# Reading an antibody interface on a blue copper protein

The target is a blue (type 1) copper domain-containing protein from Hyphomicrobiales, possibly a single domain of it. The site spans strands and loops and mixes basic side chains with hydrophobic ones.

Target sequence: MALAGGAITGLALADVVQSVSQKGREFQPGEITIKRGQSIAIVNDDADLLHHAYLRTTAFSFDSGDQKPGARFEVAFTEAGTFTVRCAIHPKMKLVVTVQ

Starting antibody Fv: VH: QVQLLESGGKLVKPGGSLRLSCAASGFTISDYYMIWIRQAPGKGLEWISYIDPEDGKEIYADSLMGRFTISRDNAKNSLYLQMNSLRTEDTAVYYCARIPENTEVSSDVYLYIDHWGQGTLVTVSS VL: DIVMTQSPLSLPVTPGEPASISCRSSQSLLDGPIDDDLEWYLQKPGQSPQLLIYLASNRFSGVPDRFSGSGSGTDFTLKISRVEAEDAGVYYCMQFLEMPATFGGGTKVEIK

Co-folded model of the target and the binder:
Amino acid sequence: MALAGGAITGLALADVVQSVSQKGREFQPGEITIKRGQSIAIVNDDADLLHHAYLRTTAFSFDSGDQKPGARFEVAFTEAGTFTVRCAIHPKMKLVVTVQ
Amino acid sequence: QVQLLESGGKLVKPGGSLRLSCAASGFTISDYYMIWIRQAPGKGLEWISYIDPEDGKEIYADSLMGRFTISRDNAKNSLYLQMNSLRTEDTAVYYCARIPENTEVSSDVYLYIDHWGQGTLVTVSS
Amino acid sequence: DIVMTQSPLSLPVTPGEPASISCRSSQSLLDGPIDDDLEWYLQKPGQSPQLLIYLASNRFSGVPDRFSGSGSGTDFTLKISRVEAEDAGVYYCMQFLEMPATFGGGTKVEIK
Repeated sequence: MALAGGAITGLALADVVQSVSQKGREFQPGEITIKRGQSIAIVNDDADLLHHAYLRTTAFSFDSGDQKPGARFEVAFTEAGTFTVRCAIHPKMKLVVTVQ
Repeated sequence: QVQLLESGGKLVKPGGSLRLSCAASGFTISDYYMIWIRQAPGKGLEWISYIDPEDGKEIYADSLMGRFTISRDNAKNSLYLQMNSLRTEDTAVYYCARIPENTEVSSDVYLYIDHWGQGTLVTVSS
Repeated sequence: DIVMTQSPLSLPVTPGEPASISCRSSQSLLDGPIDDDLEWYLQKPGQSPQLLIYLASNRFSGVPDRFSGSGSGTDFTLKISRVEAEDAGVYYCMQFLEMPATFGGGTKVEIK
């Protein structure tokens, strides 16, 4: 069975350098520093809660969709700056990502 | 003085469209979660939608089935609700409301509605 | 969705007497070690709602001390120690911990 990869693989999620847990309605750690082009993994470690990681800025955006317990979402940060990742389900959840 | 003033409620036929406005004064709406809540005649309160102060993320109640759109115009300090494909069950008083954004991420963050508008009545009837 | 259930639906009260209103949530509203994300609102006849209590037990500015909130987790109570005529209206509990935000069905307090 052939998988059609398409042209959407331009910048692959090559190196995950940081794992961030969603647990107790918090991102753990709540602040991280990575280099431009690096990826993080966001993992739902809440056994009975949905999460929904997203970032919405003019320079860079992503949206994980619903993250069921155990779900892993990987994302590359291709722009330098400081970004606040949120949860669309839990308004208080914030992850600050500094990209150098 | 903080004031929220809704307008635009009127009688419309089923299937119609209507845009509600909420003029804010005494504060900057982009610093607050801005919220629409409705109350059908003789019924309880139902949350409709909000827009996040930081990133403009829009969240909607699932029951709306994509028929309503929240938006804001920061230059006019105003919030809007575009309602399409209106149904008789959309008949309600529509309230504009705000929640202070707290810059802390600790357990002392206060996410509560501290101010409500007076409401505007939308009637959907043949 | 977190379902909020209030009781009683209607509560007639003689002026000067206490009133007690229950709110139960389908999931714990405890956020962190000690904060319950539960609010109480009053809607007086012909008016828009107004905030009474936030974080389950904190009175909002200007709210008389005859109002008190208590409870934790999934079970919450609003008490009015001595009901006054101006306390008539519909009381709603609400959570904003998890989207979608949800309200209880309301408890109508009537002065007899």

H: and L: mark the antibody's heavy and light chains, each numbered sequentially; unprefixed residues belong to the target. Every structure and outcome here is computed, and none is measured. Each candidate is built on the best design so far, called the reference.

## 1. CDR-H2, L1 and L3

Problem: Is H:E54K/H:E58L/L:L30E/L:L97K predicted to outperform the starting design?

Solution: No, it does far worse and is dropped. In the reference, H:Glu54 and H:Glu58 graze Arg86 and Arg56, L:Leu30 hydrogen-bonds through its backbone to Arg25, and L:Leu97 rests against Arg25. The candidate has no reliable pose. Putting lysines near arginines may cause repulsion.

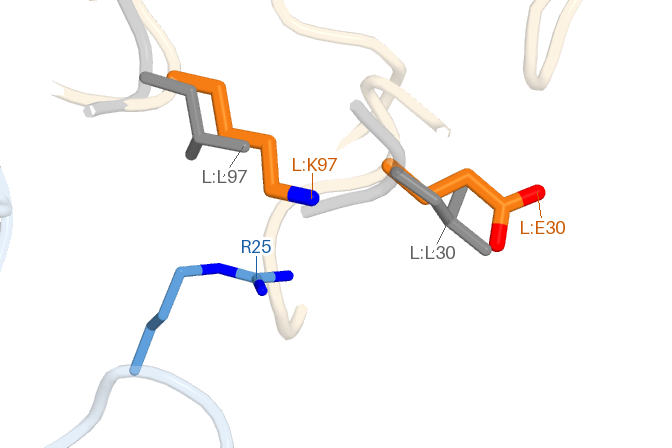
L:L97K/L:L30E beside Arg25, with old side chains gray, new ones orange and target residues blue. Here and below, any dashes link polar atoms that lie close in one sampled model; the text counts only contacts that most of the models share.

## 2. CDR-H3 and L1

Problem: I need a binder at least as good as the reference. Is H:V105I/L:D31L expected to clear that bar?

Solution: No, it falls far short, with no dependable pose. H:Val105 has no lasting contact to lose, but L:Asp31 forms a salt bridge with Lys92. Leucine cannot pair with that charge, making it the likelier cause.

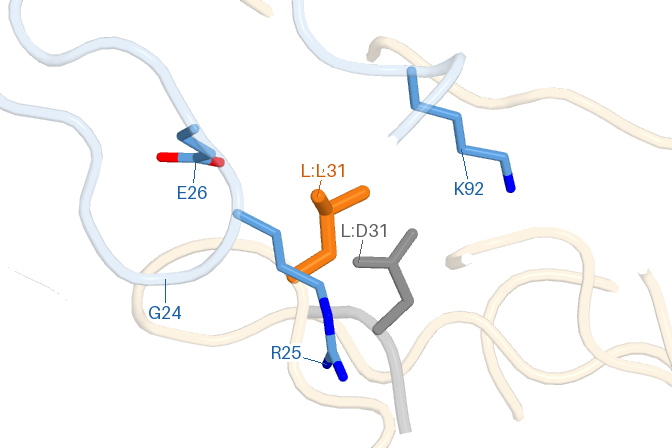
L:D31L near Gly24, Arg25, Glu26 and Lys92.

## 3. CDR-H2, H3 and L3

Problem: Does H:E54D/H:K57M/H:S107N/L:M99N give better predicted affinity than the reference?

Solution: Yes, and it becomes the reference. H:Asp54 forms salt bridges with Arg86 and Lys94, where glutamate only brushed Arg86. L:Asn99 keeps methionine's backbone bond to Ile89 and adds a hydrogen bond to Ala88's backbone. H:Met57 stays against Tyr54 but gives up lysine's bridge to Asp63, while H:Asn107 makes no stable contact. The new polar links plausibly outweigh the losses, which include L:Glu98's hold on His90.

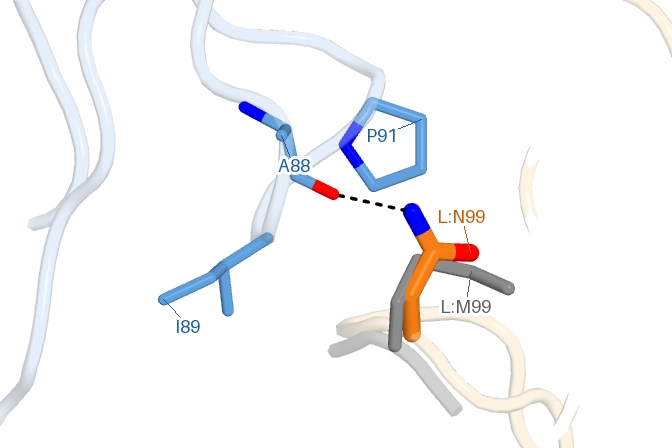
L:M99N beside Ala88, Ile89 and Pro91.

## 4. CDR-H2 and L3

Problem: Is H:D52E/L:E98L predicted to outperform the reference?

Solution: No, it underperforms and is dropped. The longer H:Glu52 hydrogen-bonds to Tyr54 instead of pairing with Arg86, and L:Leu98 contacts His90 where glutamate touched Ile89. Nearby, H:Asp54 and H:Asp55 lose salt bridges as H:Glu58 and H:Glu101 gain them, so the rearrangement has no obvious single cause.

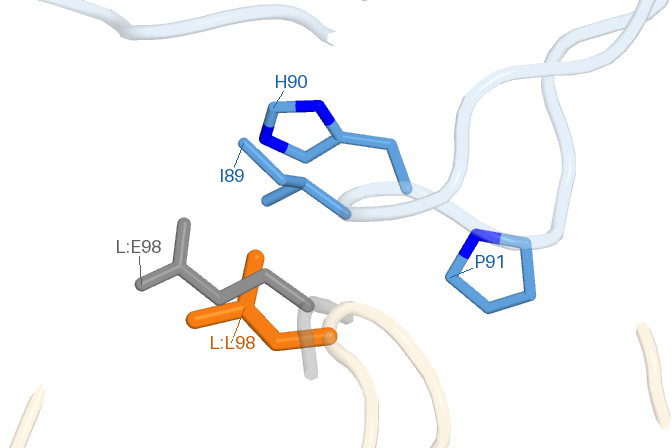
L:E98L near Ile89, His90 and Pro91.

## 5. CDR-H2

Problem: Is H:Y50F/H:D52N expected to at least match the reference?

Solution: Yes, it about matches it, and the reference stays. H:Phe50 loses tyrosine's faint contact with Pro91. H:Asn52 gives up the Arg86 salt bridge and only skims Tyr54 and Arg86. That bridge seems dispensable here, perhaps because neighboring acids also serve Arg86.

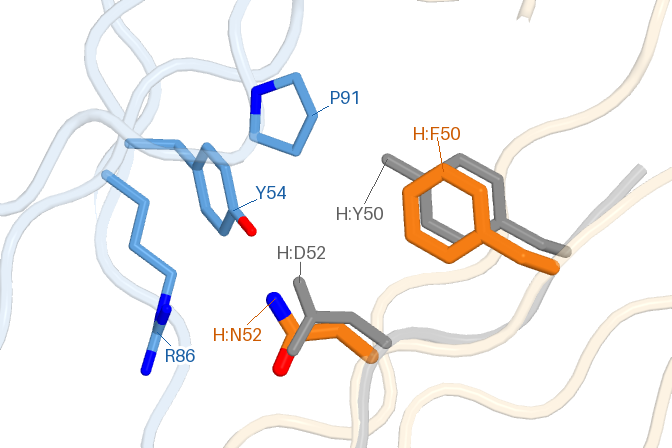
H:D52N/H:Y50F near Tyr54, Arg86 and Pro91.

## 6. CDR-H2 and L3

Problem: Does H:D55S/L:F96I improve predicted affinity?

Solution: Yes, and both replacements carry forward. H:Asp55 engaged Tyr54 and Arg86, whereas the smaller serine lies against Arg56. H:Asp52 now hydrogen-bonds to Tyr54, and H:Tyr33 to Pro91's backbone, although L:Ile96 touches Pro91 less than phenylalanine did. Thinning a crowded acidic loop may let its neighbors settle better.

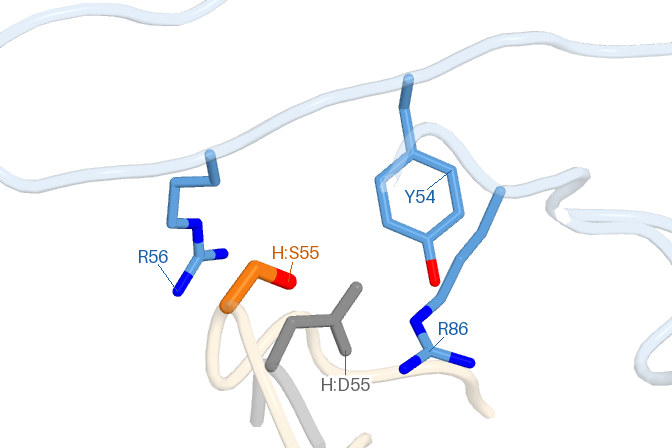
H:D55S among Tyr54, Arg56 and Arg86.

## 7. CDR-L1 and L3

Problem: Is L:D31S/L:E98Q predicted to beat the reference?

Solution: No, it does worse and is set aside. L:Ser31 reduces the Lys92 salt bridge to a hydrogen bond, and L:Gln98 contacts His90 in place of Ile89. Both replacements remove negative charge, which probably suits this basic surface poorly.

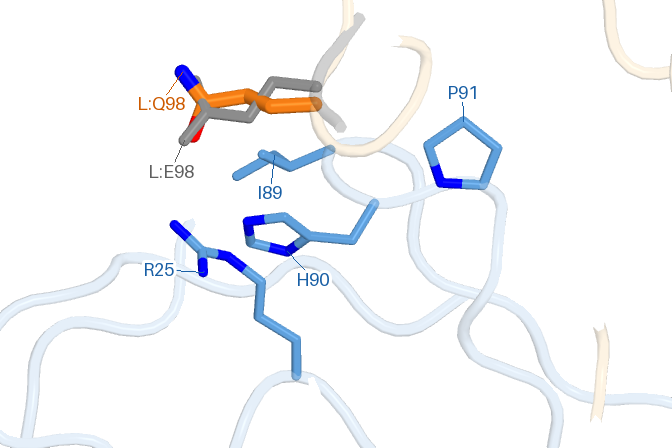
L:E98Q near Arg25, Ile89, His90 and Pro91.

## 8. CDR-H3 and L2

Problem: I need to match the reference or better. Is H:E101M/L:L55H expected to qualify?

Solution: No, it falls short. H:Glu101 bridges both Arg86 and Lys94, while methionine merely leans on Lys94. L:His55 hydrogen-bonds to Lys92, which leucine hardly reached, but that apparently cannot repay the lost charge pairing.

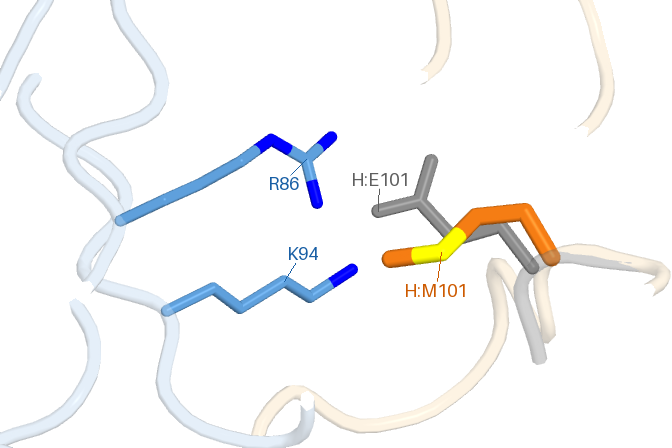
H:E101M beside Arg86 and Lys94.

## 9. The heavy-chain loops

Problem: Does H:Y33N/H:D52V/H:P53K/H:T103I give better modelled affinity?

Solution: No, poorer, so the reference stands. The short H:Asn33 loses tyrosine's hydrogen bonds to Arg86 and Pro91. H:Val52 still touches Arg86 but cannot make aspartate's polar links, and H:Lys53 loosens proline's contact with Arg86. H:Ile103, like threonine, scarcely reaches Lys94. Stripping Arg86 of several partners at once is a likely cost.

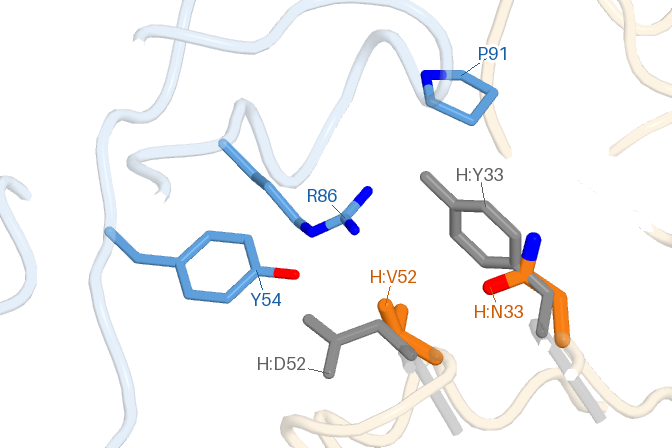
H:D52V/H:Y33N near Tyr54, Arg86 and Pro91.

## 10. CDR-H1 and L3

Problem: Is H:Y33W/L:E98F predicted to outperform the reference?

Solution: No, it does far worse and is dropped. H:Trp33 lies against Arg86 and Pro91 but, lacking tyrosine's hydroxyl, loses the hydrogen bonds to both. L:Phe98 trades Ile89 for Arg25 and His90. Aromatic bulk seems a poor substitute for these polar groups.

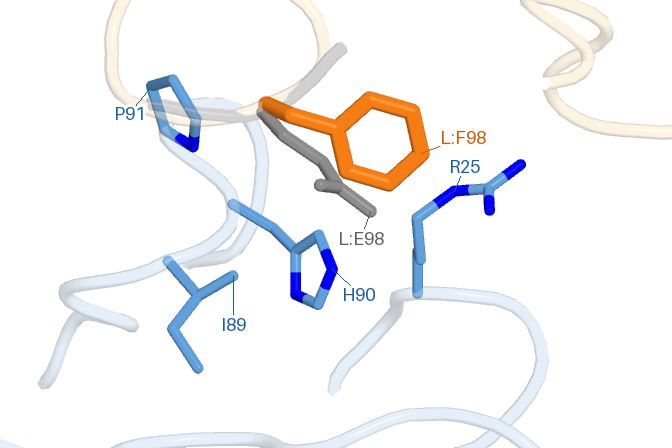
L:E98F near Arg25, Ile89, His90 and Pro91.

## 11. CDR-L3

Problem: Is L:E98H/L:N99Q expected to be at least as good as the reference?

Solution: No, it falls far short. L:His98 keeps the Ile89 contact and adds His90, but gives up the negative charge. L:Gln99 retains the backbone bond to Ile89 while losing Ala88 and Pro91. Its extra methylene may misplace the amide.

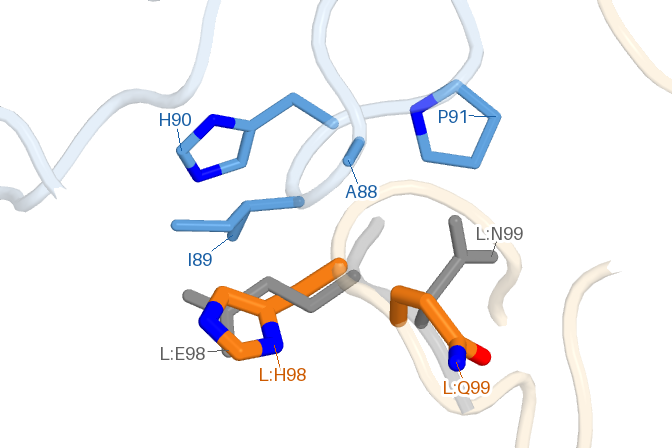
L:N99Q/L:E98H beside Ala88, Ile89, His90 and Pro91.

## 12. CDR-H2 and L3

Problem: Does H:P53V/L:N99G raise predicted affinity?

Solution: No, affinity is predicted to be far poorer, and the reference stays. H:Val53 hardly touches Arg86, where proline fitted closely. L:Gly99 preserves the Ile89 backbone bond but loses Ala88 and Pro91, and H:Ile59 also leaves Ala88. Both replacements may make their loops more flexible.

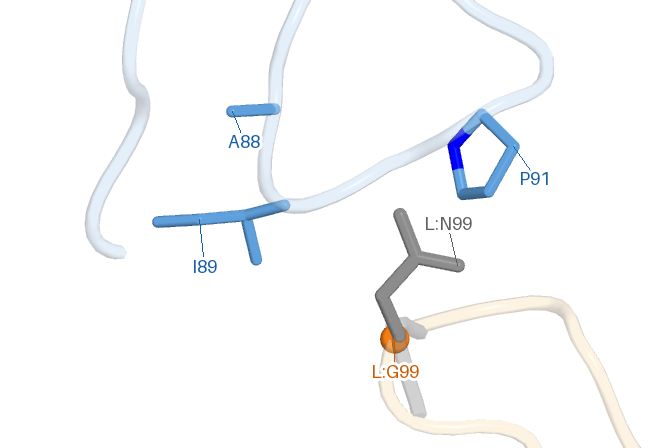
L:N99G beside Ala88, Ile89 and Pro91.

## 13. CDR-H2

Problem: Is H:Y50R/H:P53F predicted to beat the reference?

Solution: No, it does far worse and is dropped. H:Arg50, like tyrosine, only skims the target, and H:Phe53 takes over proline's contact with Arg86. The losses are next door: H:Asp52 releases Arg86, and H:Tyr33 loses its bond to Pro91. Added bulk or positive charge may disturb this cluster.

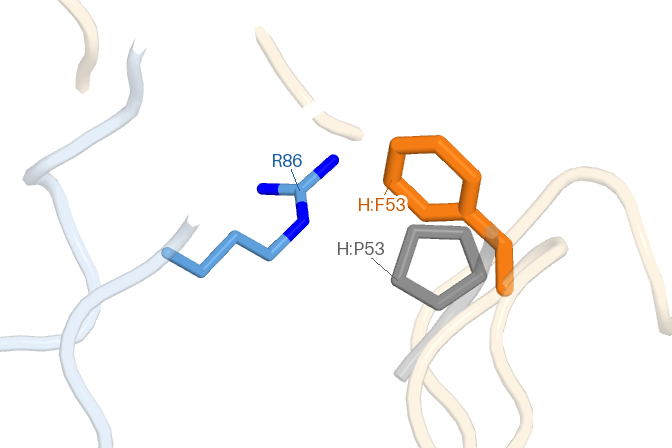
H:P53F beside Arg86.

## 14. CDR-H3 and L1

Problem: I need at least the reference's performance. Is H:S106P/L:G32N expected to deliver?

Solution: Yes, it surpasses the reference and takes its place. Neither original residue has a lasting contact. H:Pro106 now sits against Gly30, while L:Asn32 brushes Gly24 and Glu26. The backbones of H:Asn102 and H:Val105 gain hydrogen bonds to Lys94, and H:Asn107 meets Glu26. Proline may hold CDR-H3 in a useful shape, though its effect is not isolated.

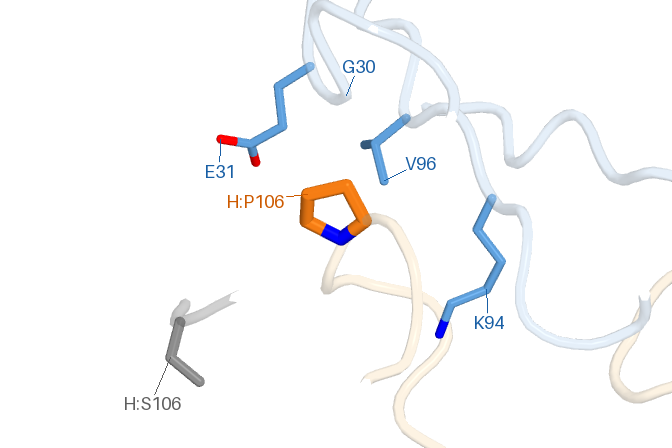
H:S106P near Gly30, Glu31, Lys94 and Val96, with the old binder laid onto the new pose.

## 15. CDR-H3 and L3

Problem: Does H:P106N/L:L97W give better predicted affinity?

Solution: No, poorer, and it is dropped. L:Trp97 reaches beyond leucine's Arg25 contact to Leu49 and His90. However, H:Asn106 leaves Gly30, and the newly gained CDR-H3 links to Lys94 and Glu26 vanish, consistent with proline organizing that loop.

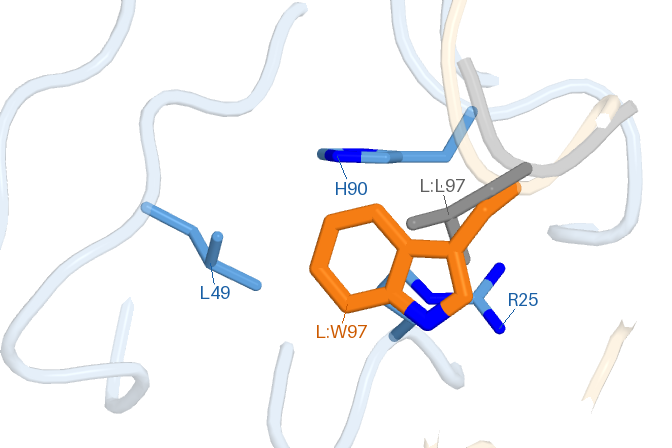
L:L97W beside Arg25, Leu49 and His90.

## What this target wants

The best design is candidate 14, which accumulates H:E54D/H:D55S/H:K57M/H:S106P/H:S107N/L:G32N/L:F96I/L:M99N. It is predicted to bind far better than the start, with a confidently modelled interface.

Final sequence: VH: QVQLLESGGKLVKPGGSLRLSCAASGFTISDYYMIWIRQAPGKGLEWISYIDPDSGMEIYADSLMGRFTISRDNAKNSLYLQMNSLRTEDTAVYYCARIPENTEVPNDVYLYIDHWGQGTLVTVSS VL: DIVMTQSPLSLPVTPGEPASISCRSSQSLLDNPIDDDLEWYLQKPGQSPQLLIYLASNRFSGVPDRFSGSGSGTDFTLKISRVEAEDAGVYYCMQILENPATFGGGTKVEIK

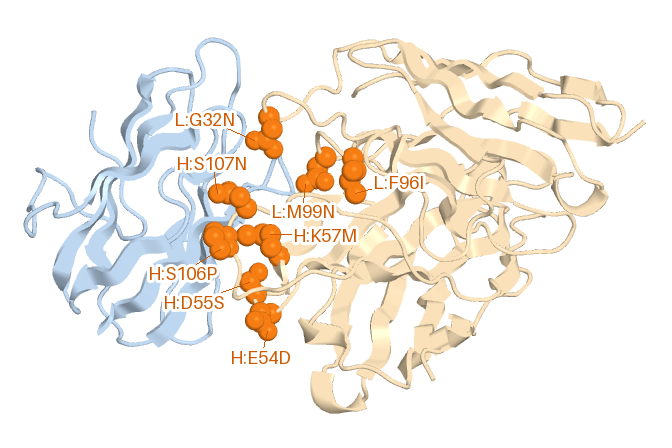
The final complex, with the target pale blue, the binder pale orange and changed side chains as orange spheres.

The predictions favor well-placed acids facing the target's basic residues: H:Glu101 for Arg86 and Lys94, H:Asp108 for Lys94, L:Asp31 and L:Asp37 for Lys92, and H:Glu58 for Arg56. H:Asp52 also pairs with Arg86, although asparagine was tolerated there in an earlier reference, and the best design prefers a small serine to an acid at H:55.

They also favor polar groups that reach the target's backbone, notably H:Tyr33 for Pro91 and L:Asn99 for Ala88. Prolines at H:53 and H:106 appear to shape their loops, while H:Met57, H:Leu111 and L:Leu97 supply nonpolar contact with Tyr54, Pro91 and Arg25, respectively.

Since replacements always came in groups, the cautions are inferences. The predictions argue against adding positive charge near the arginines, neutralizing L:Asp31, L:Glu98 or H:Glu101, and exchanging hydrogen-bonding side chains for sheer bulk.